Scientist: Let's take this nanobody one mutation at a time. The target is a DUF2203 family protein from Bacillaceae, and the sequence we have may be one domain of it.

Target sequence: MFRKYFGLKEANAVLPDVREEMVHLQHLQHEYKTSYHHLQAVKKGRLQEDTTFKEDIFVLESAIDFMEIQALQLLQQLEAAGIYIKSIEKGIVAFPARLDGKSIFLSWKQGEEYISYYYEWSESMEHRRTIGKTDDD

Starting nanobody sequence: QVQLVESGGGLVQAGGSLRLSCAASGIILFLYFVGWYRQAPGKERELVAGIDGDDSETYYADSVKGRFTISRDNAKNTVYLQMNSLKPEDTAVYYCAASVFPGSKNAYWGQGTQVTVSS

Here is the predicted structure of the unmutated complex.
């Protein structure tokens, strides 16, 4: 299922780049939400069907499409590198790894200095565990 | 190649239940917002239920709250929609979609599965 499995040191080495990409995704998400809200307000709250109204909708829809494409491309690039964004809003990233023959995720949440947690593939990050001194991969 | 396949649709009497499944290959569904959408003849496609990638949030349209439940099985890379207390107005083609942003139509889409609720 996963294209790549990370060691802990390897995942921490790419983390600075992943932090920057997360900020970019969060910016796109914010702008997307704002533009989407504006589009809905224009469609619902204004019953003007003149040329300016159609041009405003076209501009908003085009901006929304562009932001969605940018976000999808960025996610696809990260997935191709084996890095998975679990939540843009909460800033959660997962790195596939193996521990004692089990497939796990190394877990990072925005605000944490480095990757210090993991959880099993069938679990959520709420059940994540601290990486101990003997947790090698 | 990404593929989403819906199943579990069919004909059911009002008050009945159906469980829809959306199985994916080529992507990992829990990394995306996964939504169930429906489209009745002559209406726009609407988001009925959705589940966030970190599974901390689920979303339901007001018309289905309390009757429909979205869930997932990460090991099977599958998302489910349990539909209870079905009404004739629930009749539609149901689509599964995986997107970066909740509610986005720039998504990977399934082919759809027909749900028909007879009175």

How does the starting design sit?

Colleague: Two warnings first. Nobody has measured affinity here: the structures and the verdicts on binding are all computed predictions. And residues are numbered sequentially along each chain, not by an antibody scheme.

In the model, CDR3 lies along the target's helices. The binder's Val100 rests on Ala71, Leu72 and Leu75, its Phe101 reaches a pocket that includes Leu28, Tyr32 and Ala71, and its Ser104 and Asn106 hydrogen-bond to Glu68. CDR1 covers the end of a helix and the neighbouring strands, with Tyr32 bonded to the target's Glu79 and Phe30 against Lys86 and Phe105. In CDR2, Asp54 pairs with the target's Lys90.

Scientist: Start in CDR2. Does Gly53→Ile make this binder a weaker binder of the target?

Colleague: No, a much stronger one, by prediction. Glycine has no side chain and only grazes the target's Lys86, whereas isoleucine lies firmly against it. The likely reason is simply added contact where there was little. CDR1 shifts too: the binder's Phe30 loses its contacts with Lys86 and Phe105, while the backbone of Ile28 gains a hydrogen bond to Glu79. Ile53 joins the parent sequence.

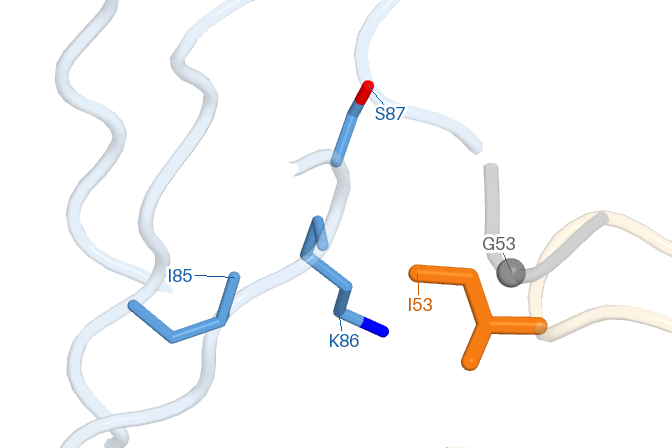
Gly53→Ile beside the target's Ile85, Lys86 and Ser87, with the old side chain in gray, the new one in orange and the target in blue. In every panel, a dashed line is a polar contact in that particular model; the description keeps to bonds found in a majority of the models.

Scientist: Now CDR3. Comment on whether Val100→Phe with Ala107→Val favours or disfavours binding to the target.

Colleague: It strongly disfavours binding, according to the model. Val100 sits on the target's Ala71, Leu72 and Leu75, and Ala107 lies near Leu72. With both mutations the model no longer settles on a reliable placement, so there are no new contacts to read. Both new side chains are bulkier, and perhaps one or both fit poorly against the helix, but the pair can't be separated. The parent sequence stays as it was.

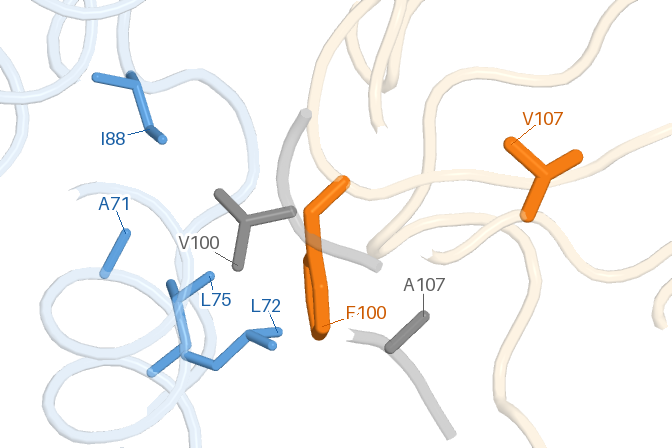
Val100→Phe and Ala107→Val, with the target's Ala71, Leu72, Leu75 and Ile88.

Scientist: What about gentler changes? Is Ile28→Leu with Val100→Ile expected to be affinity-enhancing or affinity-reducing?

Colleague: Expected to be reducing, and by a large margin. In the parent sequence, Ile28 touches the target's Glu79 and Tyr84, and Val100 keeps its place on the helix. Again the variant gives no dependable pose. Both mutations preserve greasy character, so loss of hydrophobicity isn't the explanation; shape may be, but the contacts can't show it. Neither mutation is kept.

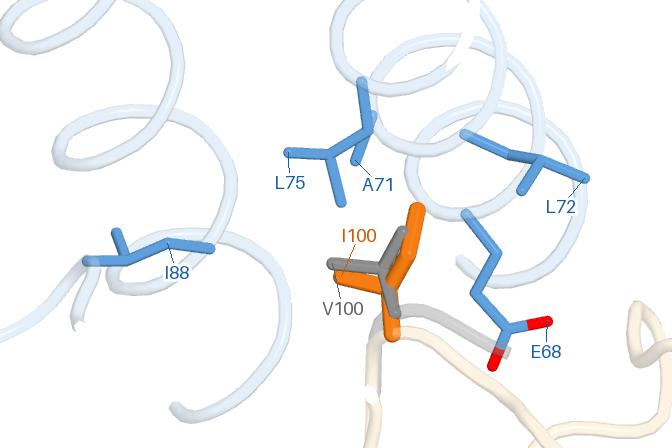
Val100→Ile, with the target's Glu68, Ala71, Leu72, Leu75 and Ile88.

Scientist: Does Ile27→His with Ser104→Asn make this binder a weaker binder of the target?

Colleague: Yes, much weaker, as predicted. Ile27 only skims the target's Arg3 and Glu79, while Ser104 hydrogen-bonds to Glu68 and lies against it. Asparagine can also hydrogen-bond, but it is larger than serine, which may matter in that spot. With no trustworthy pose for the variant, that remains a guess, and the histidine could be equally responsible. The parent sequence is unchanged.

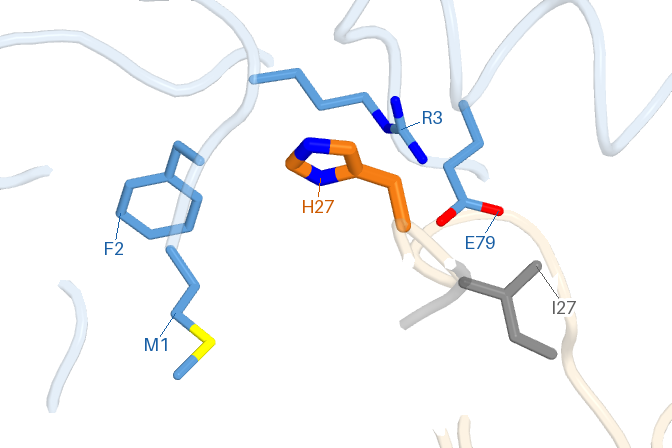
Ile27→His laid onto the earlier design's pose, with the target's Met1, Phe2, Arg3 and Glu79.

Scientist: Next, two polar replacements: Leu31→Ser and Ile53→Asn, the second at the position we have just filled. Do they favour or disfavour binding?

Colleague: Together they favour it in the predictions, by a clear step. Leu31 rests on the target's Glu79 and Tyr84; Ser31 instead hydrogen-bonds to the backbone of Ile85. Ile53 covers Lys86; Asn53 hydrogen-bonds to that residue's backbone. The inference is that polar side chains suit this strand because they can bond to its exposed main chain. The binder's Phe30 also regains Lys86 and Phe105. Which mutation matters more is unknown, and both enter the parent sequence.

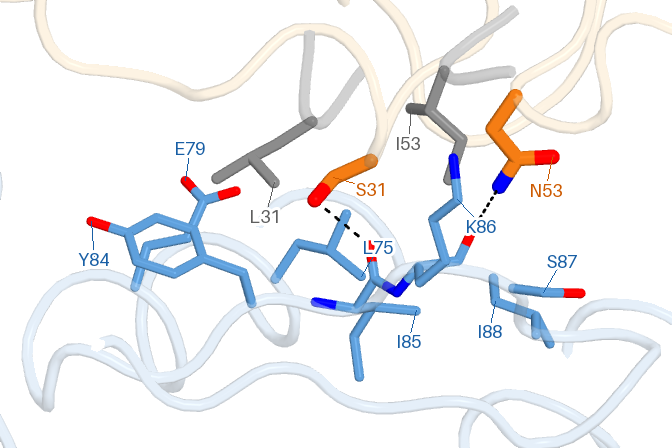
Leu31→Ser and Ile53→Asn, with the target's Leu75, Glu79, Tyr84, Ile85, Lys86, Ser87 and Ile88.

Scientist: Here is a mutation on its own. Is Phe30→Val expected to be affinity-enhancing or affinity-reducing?

Colleague: Expected to be reducing, clearly though not drastically. Phe30 spans the target's Tyr84, Lys86 and Phe105, while Val30 reaches only Lys86. Valine is smaller and lacks an aromatic ring, so it probably leaves the two aromatic neighbours uncovered. Since nothing else is mutated, the loss belongs to this position. Phe30 stays.

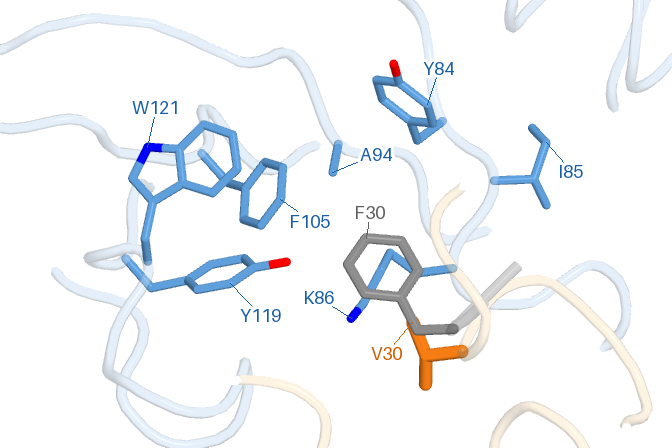
Phe30→Val, with the target's Tyr84, Ile85, Lys86, Ala94, Phe105, Tyr119 and Trp121.

Scientist: The target has acidic residues near CDR3. Does Ser31→Ile with Ser104→Arg make this binder a weaker binder?

Colleague: Yes, much weaker in the model, even though Arg104 forms a salt bridge with the target's Asp65 and touches Tyr32, Tyr36, Ile64 and Glu68. The costs lie elsewhere. Ile31 rests on Ile85 and Lys86 but cannot make the side-chain hydrogen bond that Ser31 makes to the Ile85 backbone. The binder's Asn106 loses its bond to Asp65, and Phe30 lets go of Tyr84 and Phe105. A new charge pair seemingly doesn't repay those losses. The parent sequence keeps both serines.

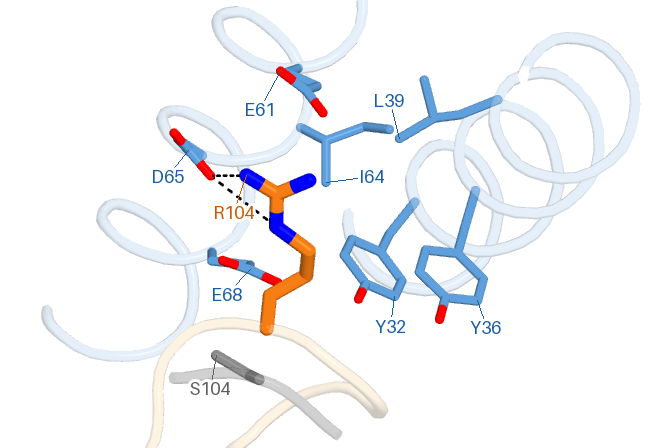
Ser104→Arg, with the target's Tyr32, Tyr36, Leu39, Glu61, Ile64, Asp65 and Glu68.

Scientist: Comment on whether Ile28→Phe with Ala107→Gly favours or disfavours binding to the target.

Colleague: It favours binding, a clear predicted gain. Ile28 touches the target's Phe2, Tyr84 and Trp121; Phe28 keeps the first two and drops Trp121. Residue 107 grazes Leu72 either way. So the contact list doesn't explain the gain. An aromatic ring facing Phe2 and Tyr84 is a plausible contributor, but the glycine may contribute as well. Both are carried forward.

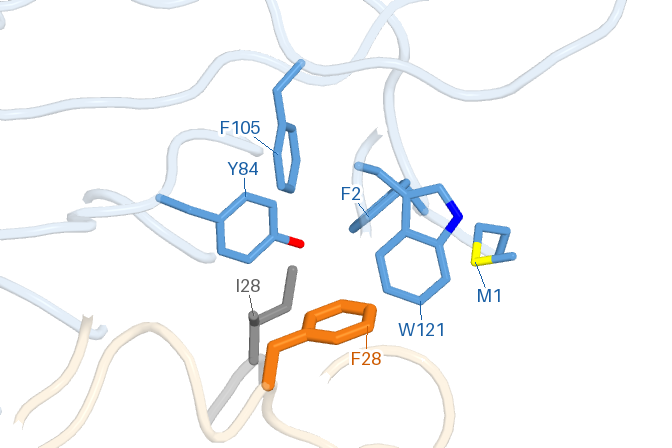
Ile28→Phe, with the target's Met1, Phe2, Tyr84, Phe105 and Trp121.

Scientist: Is Ser31→Ala with Gly107→Pro expected to be affinity-enhancing or affinity-reducing?

Colleague: Expected to be strongly reducing. Ala31 has no hydroxyl, so the hydrogen bond to the Ile85 backbone disappears, leaving only slight contact with Glu79 and Ile85. Pro107 holds no steady contact with the target. Nearby, the binder's Asn106 loses its hydrogen bonds to both Asp65 and Glu68. Proline is rigid and may disturb that part of CDR3, though the pairing prevents a firm assignment. The parent sequence stands.

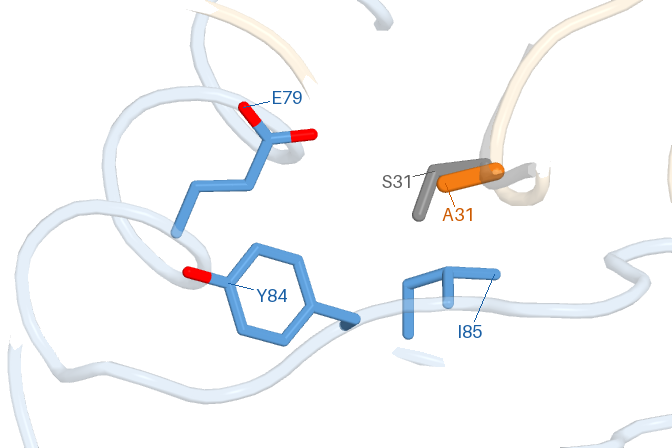
Ser31→Ala, with the target's Glu79, Tyr84 and Ile85.

Scientist: Try positive charge at two places. Does Tyr32→Lys with Ser104→Arg make this binder a weaker binder of the target?

Colleague: Yes, again much weaker by prediction, despite new salt bridges: the binder's Lys32 with Glu79, and Arg104 with Asp65 and Glu68. Tyr32 already hydrogen-bonds to Glu79 while resting on Leu75 and Glu79, and lysine gives up its aromatic ring. The binder's Ser31 also leaves the Ile85 backbone for Glu79. The likely lesson is that opposite charge alone doesn't make up for a well-fitted polar contact. Neither mutation is kept.

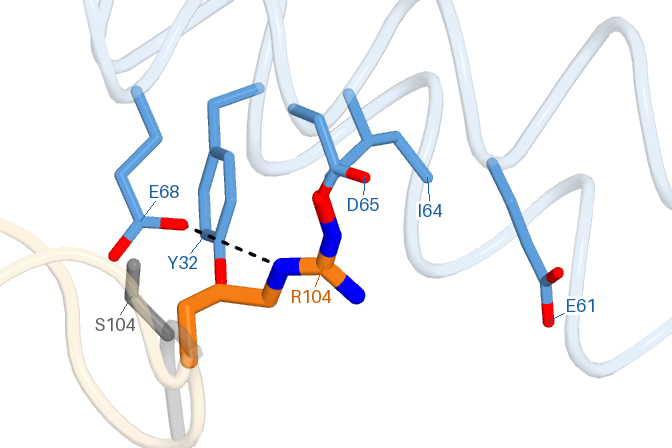
Ser104→Arg, with the target's Tyr32, Glu61, Ile64, Asp65 and Glu68.

Scientist: Back to the helix. Does Val100→Leu with Tyr108→Phe favour or disfavour binding?

Colleague: It strongly disfavours it, the model says. Leu100 keeps the target's Ala71 and Leu75 but exchanges Leu72 for Ile88. Phe108 lacks tyrosine's hydroxyl, and the hydrogen bond to Gln76 is gone. Losing that bond is the plainest likely cost, although the binder's Phe101, Ser104 and Asn106 each lose a contact too. The two mutations can't be told apart, and the parent sequence is retained.

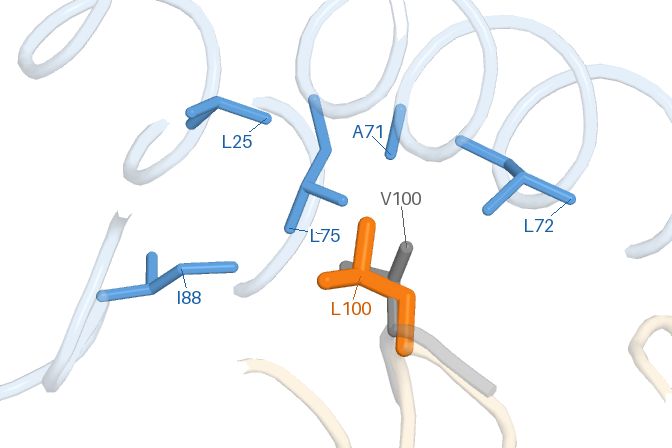
Val100→Leu, with the target's Leu25, Ala71, Leu72, Leu75 and Ile88.

Scientist: Is Ser31→Gly with Pro102→Trp expected to be affinity-enhancing or affinity-reducing?

Colleague: Expected to be reducing, by a clear but not large step. Gly31 has no side chain with which to bond to the Ile85 backbone, and keeps only faint contact with Leu75, Ile85 and Lys86. Trp102 does gain a hydrogen bond, from its own backbone to the target's Tyr32, but that evidently doesn't compensate. The missing serine bond is a reasonable suspect, not a proven one. Ser31 and Pro102 remain.

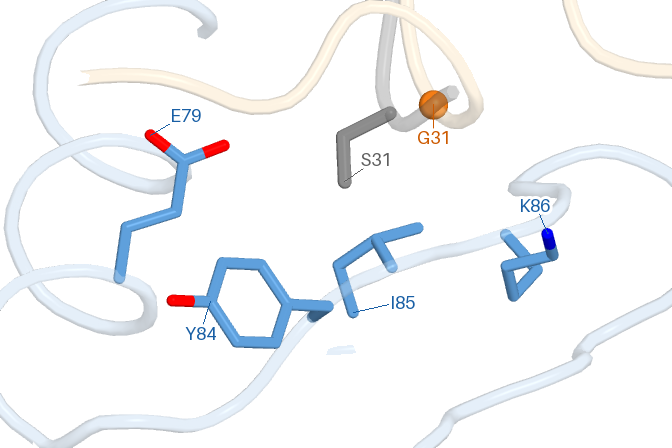
Ser31→Gly, with the target's Glu79, Tyr84, Ile85 and Lys86.

Scientist: Position 30 again, alone. Does Phe30→Leu make this binder a weaker binder of the target?

Colleague: Yes, clearly weaker in the predictions. Phe30 now lies against the target's Tyr84, Lys86, Phe105 and Trp121. Leu30 has only light contact with Ile85, Lys86 and Phe105. Leucine is hydrophobic but not aromatic, so greasiness alone seems insufficient beside these rings. Phe30 is kept.

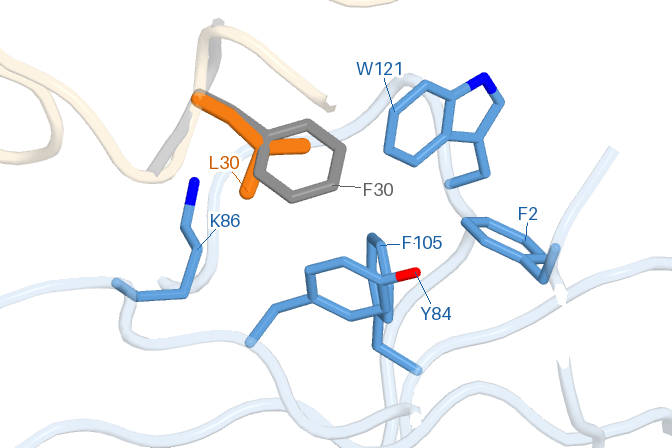
Phe30→Leu, with the target's Phe2, Tyr84, Lys86, Phe105 and Trp121.

Scientist: Comment on whether Phe28→Asn with Asn53→Ile favours or disfavours binding to the target.

Colleague: It disfavours binding, by a clear predicted margin, yet the contacts only partly say why. Asn28 still touches the target's Phe2 and Tyr84 and even hydrogen-bonds to Tyr84. Ile53 covers Lys86 and Ser87 but cannot make Asn53's side-chain bond to the Lys86 backbone. That lost bond may contribute, as may the lost ring at 28. The parent sequence keeps Phe28 and Asn53.

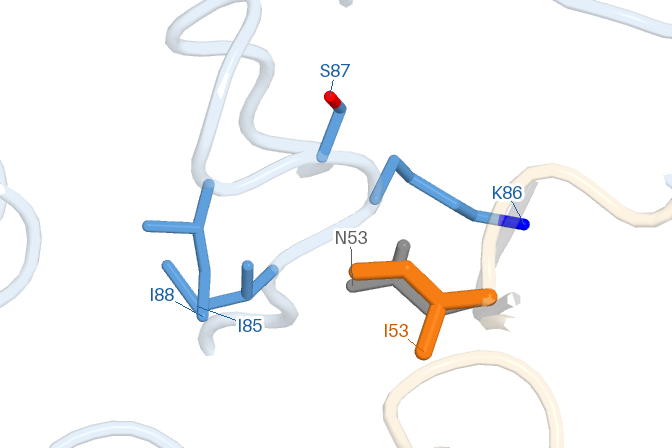
Asn53→Ile, with the target's Ile85, Lys86, Ser87 and Ile88.

Scientist: Is Tyr32→Phe with Asn106→Asp expected to be affinity-enhancing or affinity-reducing?

Colleague: Expected to be reducing, again clearly. Phe32 rests on the target's Leu72 and Leu75 but has no hydroxyl to bond to Glu79. Asn106 hydrogen-bonds to Asp65 and Glu68; Asp106 instead brings negative charge up to acidic residues, where repulsion is likely. Either change could do harm, and the share of each is unknown. Neither is adopted.

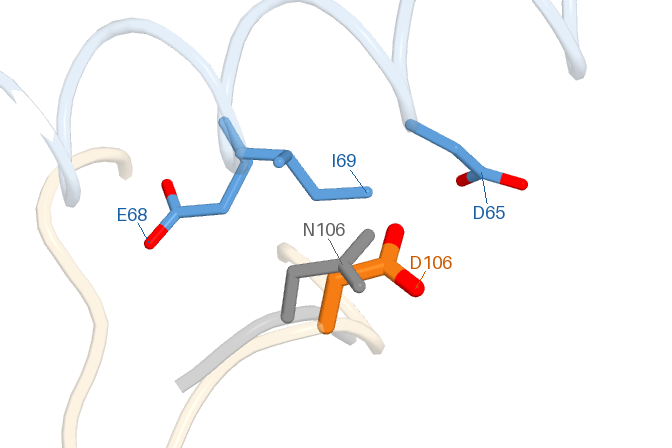
Asn106→Asp, with the target's Asp65, Glu68 and Ile69.

Scientist: So which sequence stands at the end?

Colleague: The parent sequence with Phe28, Ser31, Asn53 and Gly107, predicted to be a far stronger binder than the starting design.

Final nanobody sequence: QVQLVESGGGLVQAGGSLRLSCAASGIFLFSYFVGWYRQAPGKERELVAGIDNDDSETYYADSVKGRFTISRDNAKNTVYLQMNSLKPEDTAVYYCAASVFPGSKNGYWGQGTQVTVSS

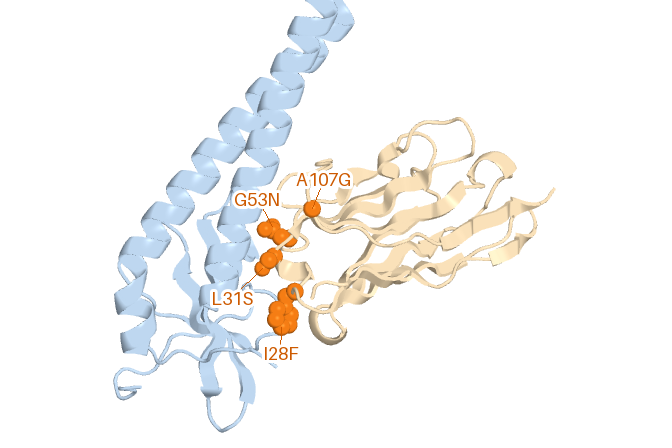
The whole final complex, target in pale blue and binder in pale orange, with the side chains that differ from the start shown as orange spheres.

Scientist: What does this target want from a binder, then?

Colleague: The predictions favour a division of labour. At position 30, keep phenylalanine: valine and leucine, each tested alone, both weaken the modelled binding beside Tyr84, Lys86 and Phe105. That is the firmest lesson. Position 28 also seems to suit an aromatic side chain, near the target's Phe2 and Tyr84, though every test there came with a partner.

Along the strand, the favoured side chains are small or polar ones that bond to the backbone: serine at 31 for Ile85, asparagine at 53 for Lys86. Isoleucine at 53 beats glycine, but the pairs containing asparagine do better than those with isoleucine.

Against the helices, the predictions favour valine at 100 on Ala71, Leu72 and Leu75; phenylalanine, isoleucine and leucine all appear in much weaker pairs. They also favour tyrosines at 32 and 108, which bond to Glu79 and Gln76, and serine at 104 with asparagine at 106 by Asp65 and Glu68. At 107, glycine appears in a better pair, valine and proline in much worse ones.

What to avoid is negative charge beside Asp65 and Glu68, and the assumption that positive charge must help there: arginine at 104 makes salt bridges in two variants, and both are predicted to be much weaker. Because most of these mutations came in pairs, treat all but position 30 as leads to test singly.